The starting design was an antibody Fv bound, in the model, to a TusA family sulfurtransferase from the Vibrio harveyi group. Every structure and binding effect described here was computed, not measured.

Target: MGAWMELDTRGYPCPEPVAMTKVKLRHMNYGDSIVVINDTPSCIRDLQRLCTFLDHTLIAVEYNGPIARVTIRKGLEGEDY

Starting design: VH: EVQLQQSGAELVRPGALVKLSCKASGFTFTSYNMHWVKQRPEQGLELIGWINTRSGETIYDPKFQDKASITADTSSNTAYLQLSSLTSEDTAVYYCARLDQYKLGYWGQGTTLTVSS VL: DIKMTQSPSSMSASLGESVTITCKASRDIYDDLSWYQQKPWKSPKTLIYYTDELDDGVPSRFSGSGSGQDYSLTISSLESDDTATYYCLQTRNDVKTFGSGTKLELK

This is the structural model for those sequences.
């Protein structure tokens, strides 16, 4: 079970939320998770694509109204880190 | 137990090249980013750079980009700091440290480098 | 790059007093700040991470606060064992930077 952090990206125009998330992922250890908060549909989709492109695991996308909490785990699904 | 064991003290001449080591144990080496920190006598801490031990990707403070080279050997769980074109400005204690998301949580004991003519 | 301005550079204080050390970042670092203690001939030791989270084994008389660009470490009920140099570190950007340090001496 890895460590867990949160990143609020609301109020930033795309693609800024994706860039901010990439920086956080570089700092993170493999197996750790980040919850990225965003409320712009195109940014939310780009965050999901980021996981596939960088070989990270999309754990969940959870909505509360227009606000999404995108949970990303650094590293491949099923890997022990 | 997490341990970072650094190589012994070095006394070298100006213009030389040196390679310092930091051997990790007690954790999965390729899961953590490894950092190198410089501390000149009676001066503060400076972060030189860090490496993703799994991918080999490195990030350097621009001040050290032409001075330092960070590598990692996953077969020996060892990170390395190579310093080139040594001058008296390079006389310092060098630490390796493991980043734990928000903090440099584990530090090696430090390696003293003395550059003397 | 993010510059960290740490003050004071040195200070003296009496046993039992409280002291506050500050770090100011050249831009917002979104709570990505940690505090370290270093005693002579020793490696640095983590005190506080993520602005106000106390590291394991660190006495509760150490506390952190701040937001945006302005962060503080407070040491209450000073003990002689607190004689050390203290550093902040920002980890917001890929190029991480330490404050210049604060040397604390007990009278």
């Amino acid at each position: 079970m890895g460590a867990w952090m949160e990143l609020d990206t609301r109020g930033y125009p795309c693609p800024e939320p994706v860039a901010m998330t990439k920086v956080k992922l570089r700092h993170m250890n493999y197996g750790d998770s980040i919850v990225v908060i965003n409320d712009t549909p195109s940014c939310i989709r780009d965050l999901q694509r980021l996981c596939t492109f960088l070989d990270h695991t999309l754990i969940a996308v959870e909505y509360n109204g227009p606000i999404a909490r995108v949970t990303i785990r650094k590293g491949l699904e099923g890997e022990d880190y | 137990e997490v341990q970072l064991q650094q190589s012994g003290a070095e006394l070298v001449r100006p213009g030389a090249l040196v390679k310092l080591s930091c051997k990790a144990s007690g954790f999965t080496f390729t899961s953590y980013n490894m950092h190198w920190v410089k501390q000149r006598p009676e001066q503060g801490l400076e972060l030189i750079g860090w490496i993703n031990t799994r991918s080999g990707e490195t990030i350097y403070d621009p001040k050290f980009q032409d001075k330092a080279s960070i590598t990692a050997d996953t077969s020996s769980n060892t990170a390395y700091l190579q310093l080139s074109s040594l001058t008296s400005e390079d006389t310092a204690v060098y630490y390796c440290a493991r980043l734990d998301q928000y903090k440099l949580g584990y530090w090696g004991q430090g390696t003293t480098l003395t550059v003397s003519s | 790059d993010i510059k960290m301005t740490q003050s004071p550079s040195s200070m003296s204080a009496s046993l039992g007093e409280s002291v506050t050390i500050t770090c100011k970042a050249s831009r917002d670092i979104y709570d990505d700040l940690s505090w370290y203690q270093q005693k002579p001939w020793k490696s640095p030791k983590t005190l506080i991470y993520y602005t106000d989270e106390l590291d394991d084994g660190v006495p509760s008389r150490f506390s952190g606060s701040g937001s945006g660009q302005d962060y503080s470490l407070t040491i209450s009920s000073l003990e002689s064992d607190d004689t050390a140099t203290y550093y902040c570190l920002q980890t917001r950007n890929d190029v991480k930077t330490f404050g210049s340090g604060t040397k604390l001496e007990l009278k």

Residues were numbered sequentially along each chain. Both antibody chains closed around a target helix carrying K24, R26 and H27. The heavy chain also covered the following loop at N29 and Y30, and reached Y81 and the strand residue M5, while the light chain reached Y12. Each variant was built on the template, the best design so far, and replaced it only if predicted to bind better.

## Variant 1: heavy-chain 102

Heavy-chain Y102->F removed a hydroxyl from the CDR-H3 ring lying against target M5. Predicted binding was essentially unaffected, and the template stayed. F102 made the same contact, suggesting that the methionine needed only a nonpolar surface.

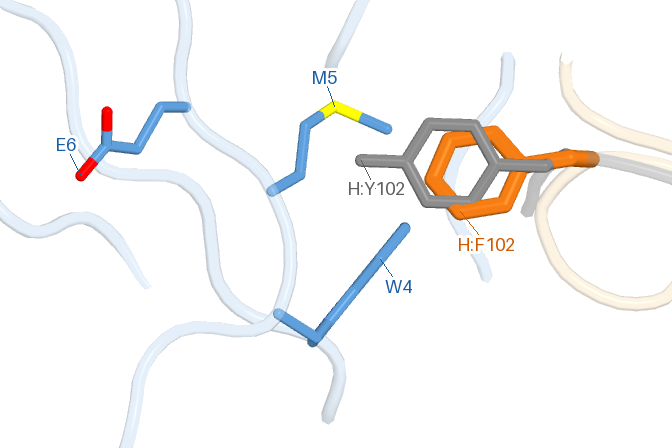
Heavy-chain Y102->F beside target M5, with the old side chain gray, the new one orange and target residues blue. Dashes in these pictures mark polar contacts in a single prediction; the text counts only contacts that most of the models share.

## Variant 2: three loops

The swaps were heavy-chain R54->E + Q101->G + light-chain D94->Q. R54 had rested on target Y30 and Y81, Q101 on A3 and M5, and D94 had a salt bridge to R26 and a hydrogen bond to H27. The predicted verdict was a large loss. No reliable pose emerged, so the lost charge pair was only one possible cause.

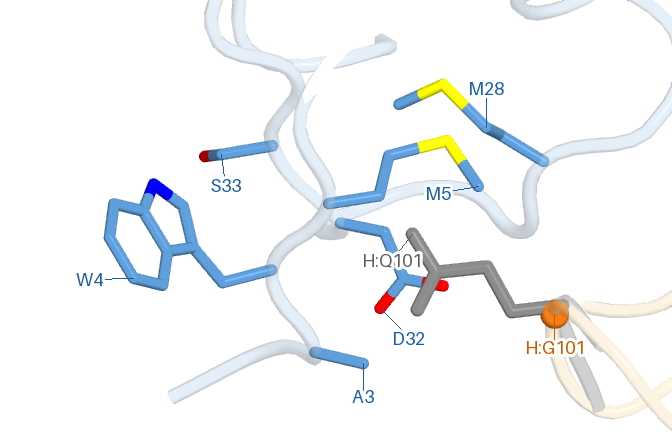
Heavy-chain Q101->G near target A3 and M5, with the variant laid onto the template's pose.

## Variant 3: heavy-chain 32

Heavy-chain Y32->S shrank the CDR-H1 residue covering target N29. Once it was made, the modelled interaction was undermined. Serine hardly reached N29, and light-chain hydrogen bonds to target Y12 and H27 disappeared, although heavy-chain Q101 gained one to target D32. The ring probably helped seat the whole Fv.

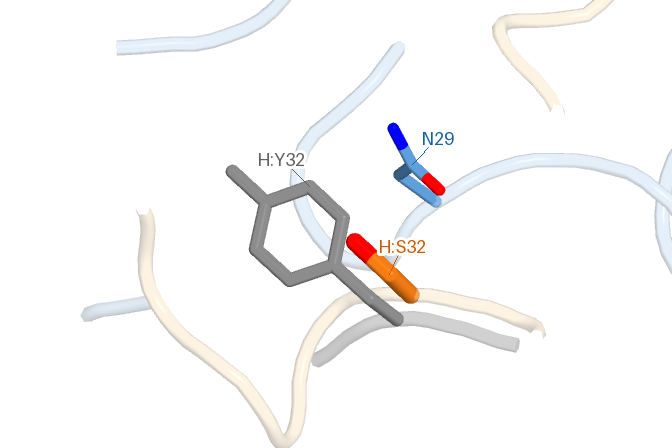
Heavy-chain Y32->S beside target N29.

## Variant 4: CDR-H1, H3 and L3

This variant combined heavy-chain Y32->H + D100->E + Q101->L + light-chain D94->Q. Y32 had covered target N29, which D100 only grazed. Q101 had met A3 and M5, and D94 had held R26 and H27. The combination was predicted to reduce affinity sharply. The complex could not be placed with confidence, leaving no contacts to interpret.

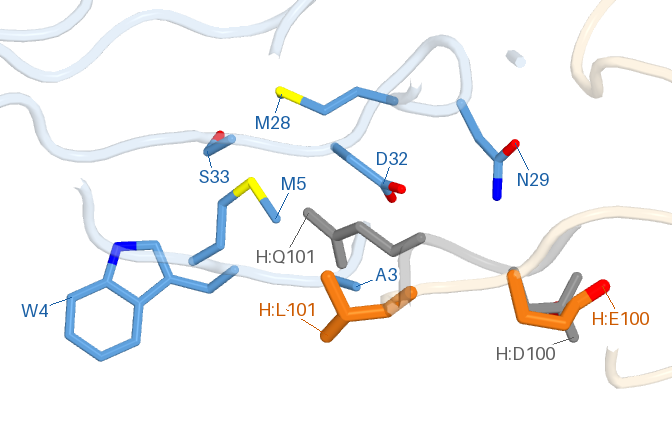
Heavy-chain D100->E + Q101->L near target M5 and N29, with the variant laid onto the template's pose.

## Variant 5: CDR-H1, H2 and L3

Heavy-chain S31->D + Y32->P + R54->N + light-chain D94->V altered three residues facing target N29, Y30 and Y81, plus the acid paired with R26. Relative to the template, predicted binding was far worse. The pose was again uncertain. Valine could not pair with arginine and proline could have distorted CDR-H1, but neither was tested alone.

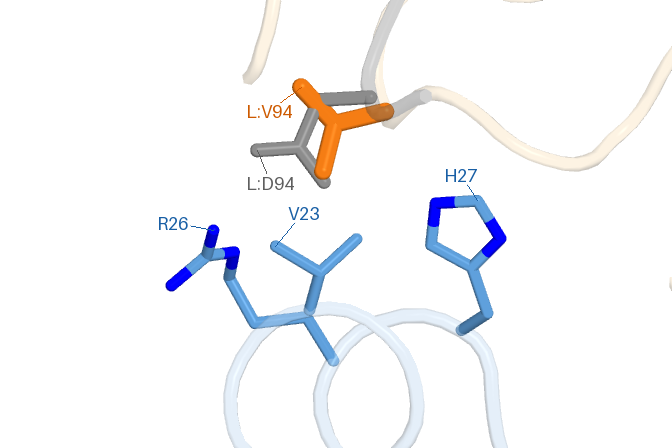
Light-chain D94->V near target R26 and H27, with the variant laid onto the template's pose.

## Variant 6: heavy-chain 31

Heavy-chain S31->N changed a residue that touched target Y81 and formed a backbone-to-backbone hydrogen bond with Y30. Predicted binding improved, and this became the template. N31 kept both contacts and also lay against target Y30. That extra packing apparently outweighed two lost hydrogen bonds, from heavy-chain L99 to N29 and light-chain D94 to H27.

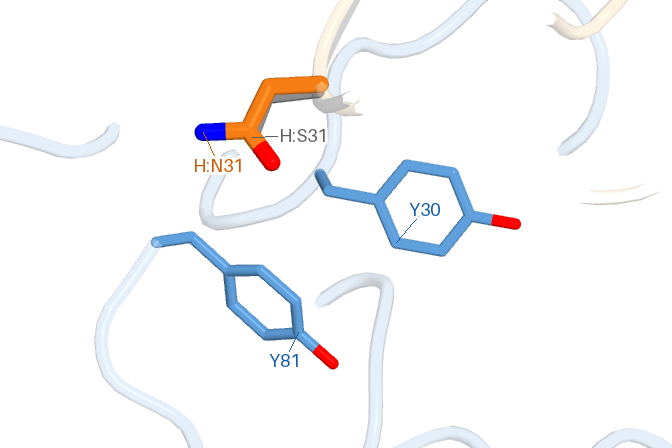
Heavy-chain S31->N beside target Y30 and Y81.

## Variant 7: around the helix

The swaps were heavy-chain N33->I + E57->R + light-chain D32->H + R92->E. N33 had hydrogen-bonded to the backbone of target R26 and H27, and E57 had grazed R26. D32 had paired with target K24, while R92 sat near that like charge. The computed verdict was a large loss. No trustworthy pose remained. Any benefit from easing the repulsion may have been swamped by removing the polar partners of the helix.

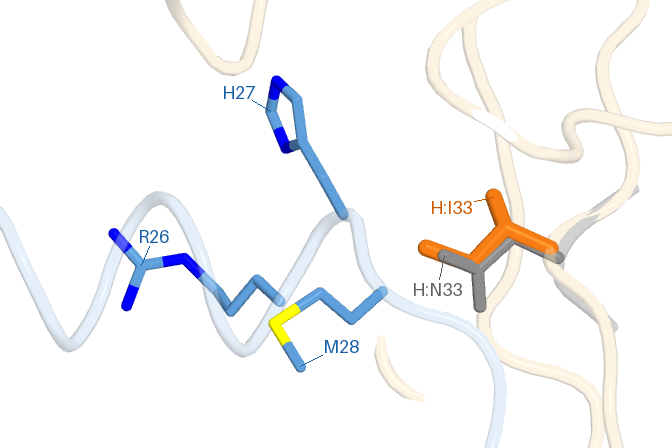
Heavy-chain N33->I near target R26 and H27, with the variant laid onto the template's pose.

## Variant 8: heavy-chain 57

Heavy-chain E57->W replaced a CDR-H2 acid at the fringe of target R26. With it, the predicted interaction weakened. Tryptophan did lie against R26, so added contact was not enough. A nearby negative charge may have suited the arginine better.

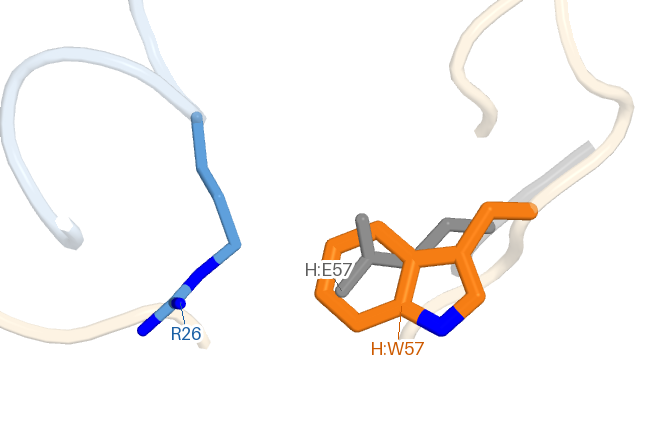
Heavy-chain E57->W beside target R26.

## Variant 9: heavy-chain 54

Heavy-chain R54->L shortened the side chain spanning target Y30 and Y81. It was predicted to be strongly affinity-reducing. Leucine kept Y30 but missed Y81. Arginine's reach and flat, charged tip, which suits aromatic rings, were probably what counted.

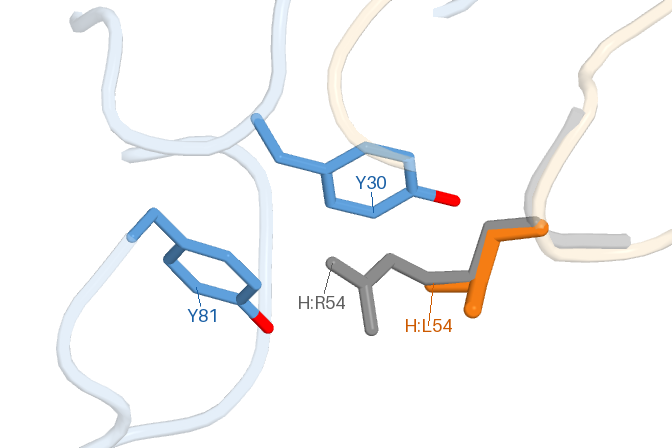
Heavy-chain R54->L beside target Y30 and Y81.

## Variant 10: CDR-H1 and H3

Heavy-chain Y32->R + N33->L + L99->N changed the residues meeting target N29, the R26 and H27 backbone, and H27, respectively. Against the template, this was expected to bind far worse. The Fv took a different pose, with R32 pairing with target D55 and E79, L33 against T52 and F53, and N99 bonding to F53 and D55. These contacts evidently did not make up for the original site.

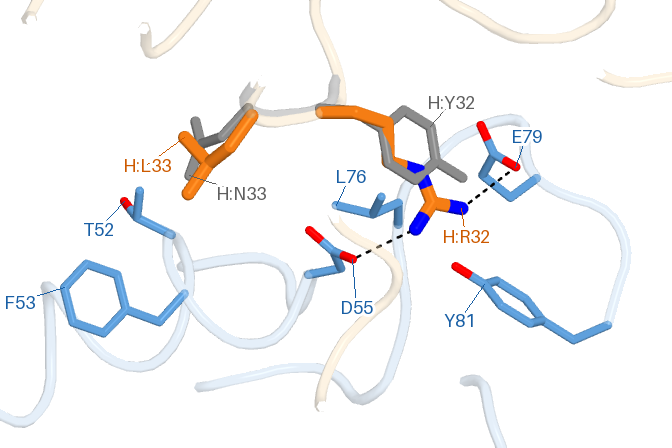
Heavy-chain Y32->R + N33->L near target F53, D55 and E79, with the old binder laid onto the new pose.

## Variant 11: CDR-H1, L2 and L3

The swaps were heavy-chain T30->P + light-chain Y50->R + T91->I. T30 had only brushed target Y30, Y50 had no stable contact, and T91 had bonded through its backbone to H27. Modelled binding improved, and all three entered the template. The contacts were unchanged and did not explain the gain.

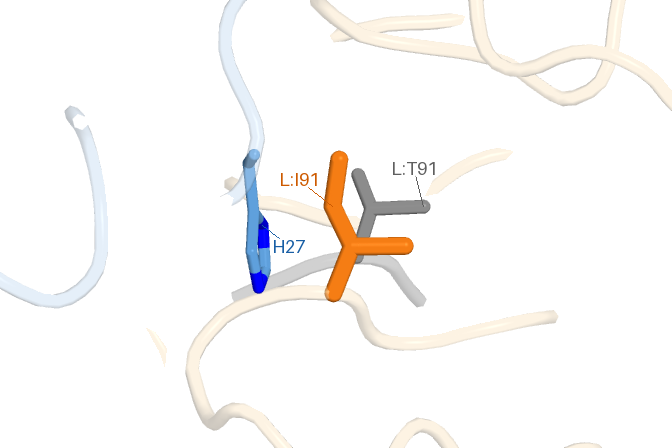
Light-chain T91->I beside target H27.

## Variant 12: CDR-H3 and L1

This variant carried heavy-chain L99->F + D100->E + Y102->L + light-chain Y30->G. L99 had rested on target H27, D100 had grazed N29, Y102 had covered M5, and light-chain Y30 had packed against and bonded to Y12. The predicted verdict was a gain, making this the template.

F99 lay against target H27 and restored the backbone bond to N29, while L102 kept M5. G30 let go of Y12, but light-chain R92 now bonded to it. Heavy-chain Q101 lost its bond to target D32. An aromatic ring beside histidine was a plausible contributor, though no swap was isolated.

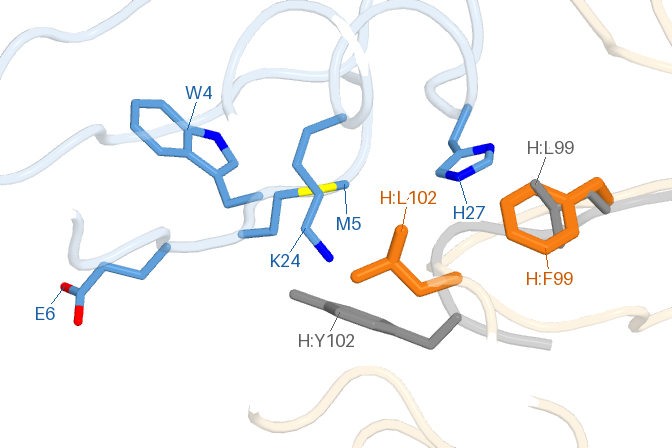
Heavy-chain L99->F + Y102->L near target H27 and M5.

## Variant 13: CDR-H3 and L3

Heavy-chain F99->N + light-chain I91->L + N93->W changed three neighbors of target H27: F99 had covered it, and the other two had bonded to it through their backbones. Once these were made, the computed interaction was undermined. Both light-chain bonds survived, and N99 traded packing for hydrogen bonds to H27 and N29. Light-chain R92 lost Y12, and D94 shifted its packing from R26 to V23. The added polar bonds may have been a poor substitute for nonpolar cover.

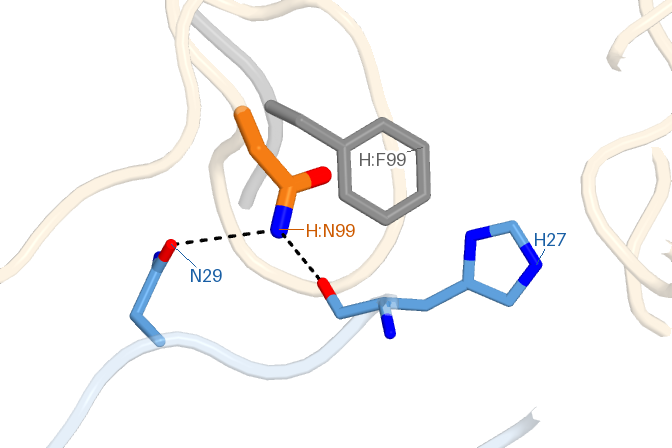
Heavy-chain F99->N beside target H27 and N29.

## Variant 14: heavy-chain 54

Heavy-chain R54->W put a large ring where arginine had bridged target Y30 and Y81. The swap was predicted to reduce affinity. Like leucine, tryptophan met only Y30, suggesting that bulk could not replace arginine's flexible reach or charge.

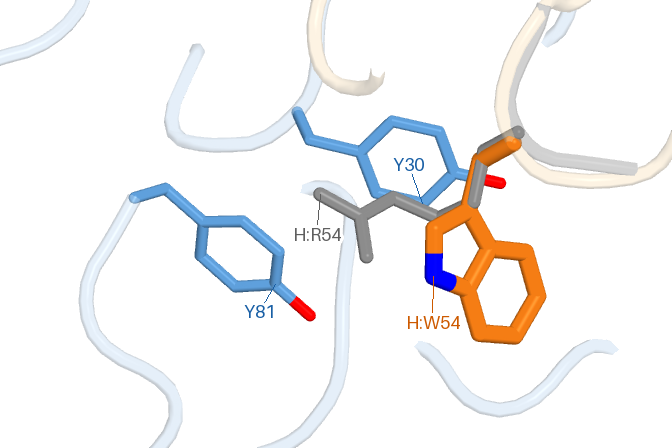
Heavy-chain R54->W beside target Y30 and Y81.

## Variant 15: CDR-H1 and H3

The swaps were heavy-chain Y32->L + N33->I + F99->M + L102->A. The old residues had met target N29, the R26 and H27 backbone, H27 and N29, and M5, respectively. Relative to the template, predicted binding was much worse. L32 and A102 scarcely reached their partners, and M99 no longer covered H27. I33 touched H27 and M28 but could not make asparagine's side-chain bonds. A new salt bridge from heavy-chain R54 to target E79 apparently did not offset these losses.

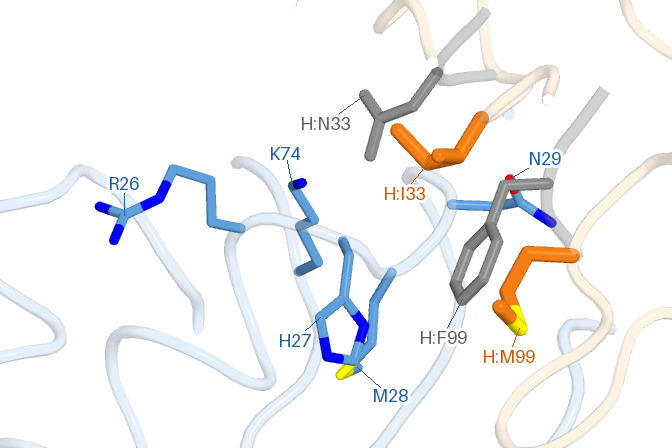
Heavy-chain N33->I + F99->M near target R26, H27 and N29.

## Variant 16: CDR-H2 and L3

Heavy-chain N52->R + R54->T + light-chain I91->V changed a hydrogen-bond partner of target Y30, the bridge across Y30 and Y81, and a backbone partner of H27. Predicted binding suffered badly. No dependable pose was found. Losing R54 fitted the earlier results, though the long R52 might also have crowded the loop.

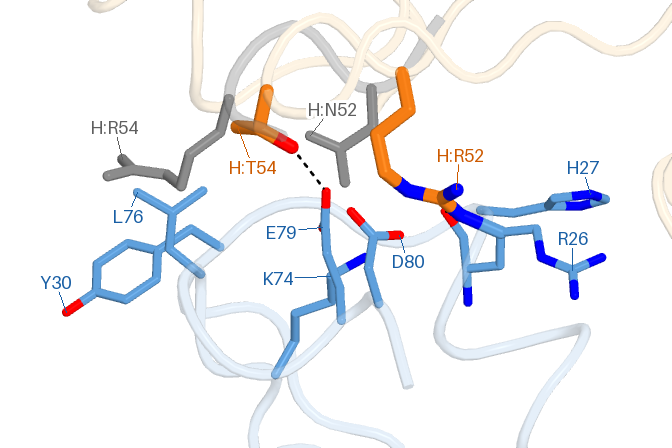
Heavy-chain N52->R + R54->T near target Y30.

## Variant 17: both chains

The swaps were heavy-chain N33->D + L102->I + light-chain I91->V + D94->E. N33 had held the target helix backbone, L102 had covered M5, I91 had bonded to H27, and D94 had paired with R26. The computed verdict was a large loss. Although the swaps looked conservative, the pose became uncertain. One possible cause was that aspartate, unlike asparagine, cannot donate hydrogen bonds to backbone carbonyls.

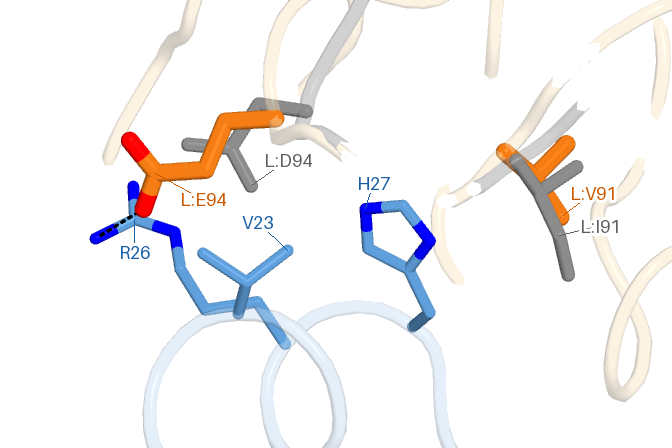
Light-chain I91->V + D94->E near target R26 and H27.

## Variant 18: four loops

This variant combined heavy-chain N31->K + L102->Y + light-chain D32->E + I91->T. N31 had met target Y30 and Y81, L102 had covered M5, D32 had paired with K24, and I91 had bonded to H27. With these swaps, the predicted interaction was greatly weakened. The last three positions kept their contacts, but K31 left Y81 for N29. Hydrogen bonds from heavy-chain F99 to N29 and light-chain R92 to Y12 also vanished. Losing Y81 echoed the single swaps at heavy-chain 54, without proving the cause.

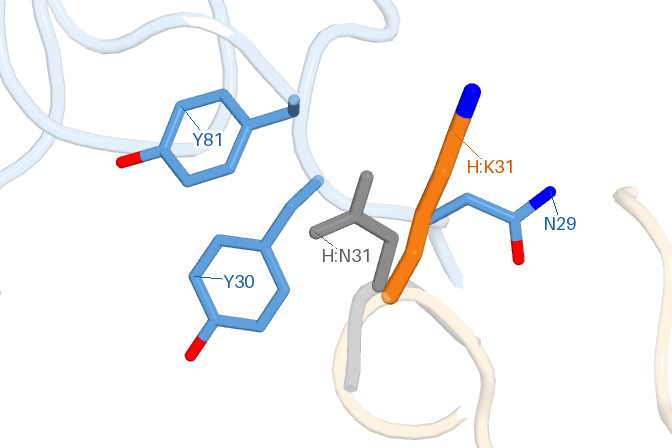
Heavy-chain N31->K near target N29, Y30 and Y81.

## The resulting design

Variant 12 was the best overall, with a confidently modelled interface and far better predicted binding than the start. It carried heavy-chain T30->P + S31->N + L99->F + D100->E + Y102->L + light-chain Y30->G + Y50->R + T91->I.

Final design: VH: EVQLQQSGAELVRPGALVKLSCKASGFTFPNYNMHWVKQRPEQGLELIGWINTRSGETIYDPKFQDKASITADTSSNTAYLQLSSLTSEDTAVYYCARFEQLKLGYWGQGTTLTVSS VL: DIKMTQSPSSMSASLGESVTITCKASRDIGDDLSWYQQKPWKSPKTLIYRTDELDDGVPSRFSGSGSGQDYSLTISSLESDDTATYYCLQIRNDVKTFGSGTKLELK

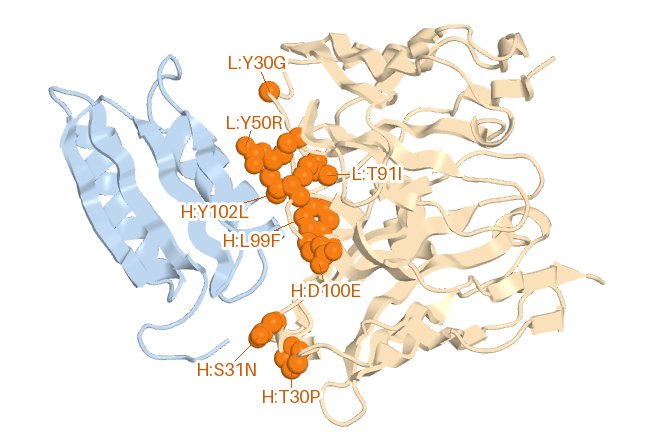
The whole final complex, with the target pale blue, the binder pale orange and side chains that differ from the start as orange spheres.

## What the target wanted

The predictions favored enclosing target H27 with both packing and hydrogen bonds. Heavy-chain W50 and F99 and light-chain K96 lay against it, heavy-chain N33 bonded to the helix backbone, and light-chain 91 and 93 bonded through their own backbones. Acids at light-chain 32 and 94 matched target K24 and R26. Every variant altering heavy-chain N33 or light-chain D94 fared far worse in prediction, though always alongside other swaps.

The clearest evidence came from single swaps facing target N29, Y30 and Y81. These favored asparagine over serine at heavy-chain 31, tyrosine over serine at 32, and arginine at 54 to span both tyrosines. Heavy-chain N52 added a hydrogen bond to Y30. The edges were more tolerant: target M5 accepted tyrosine, phenylalanine or leucine at heavy-chain 102, and Y12 could take its hydrogen bonds from light-chain D28 and R92.

The predictions argued against giving up Y81, uncovering H27 or N29, and replacing the charged heavy-chain R54 or E57 with hydrophobic bulk.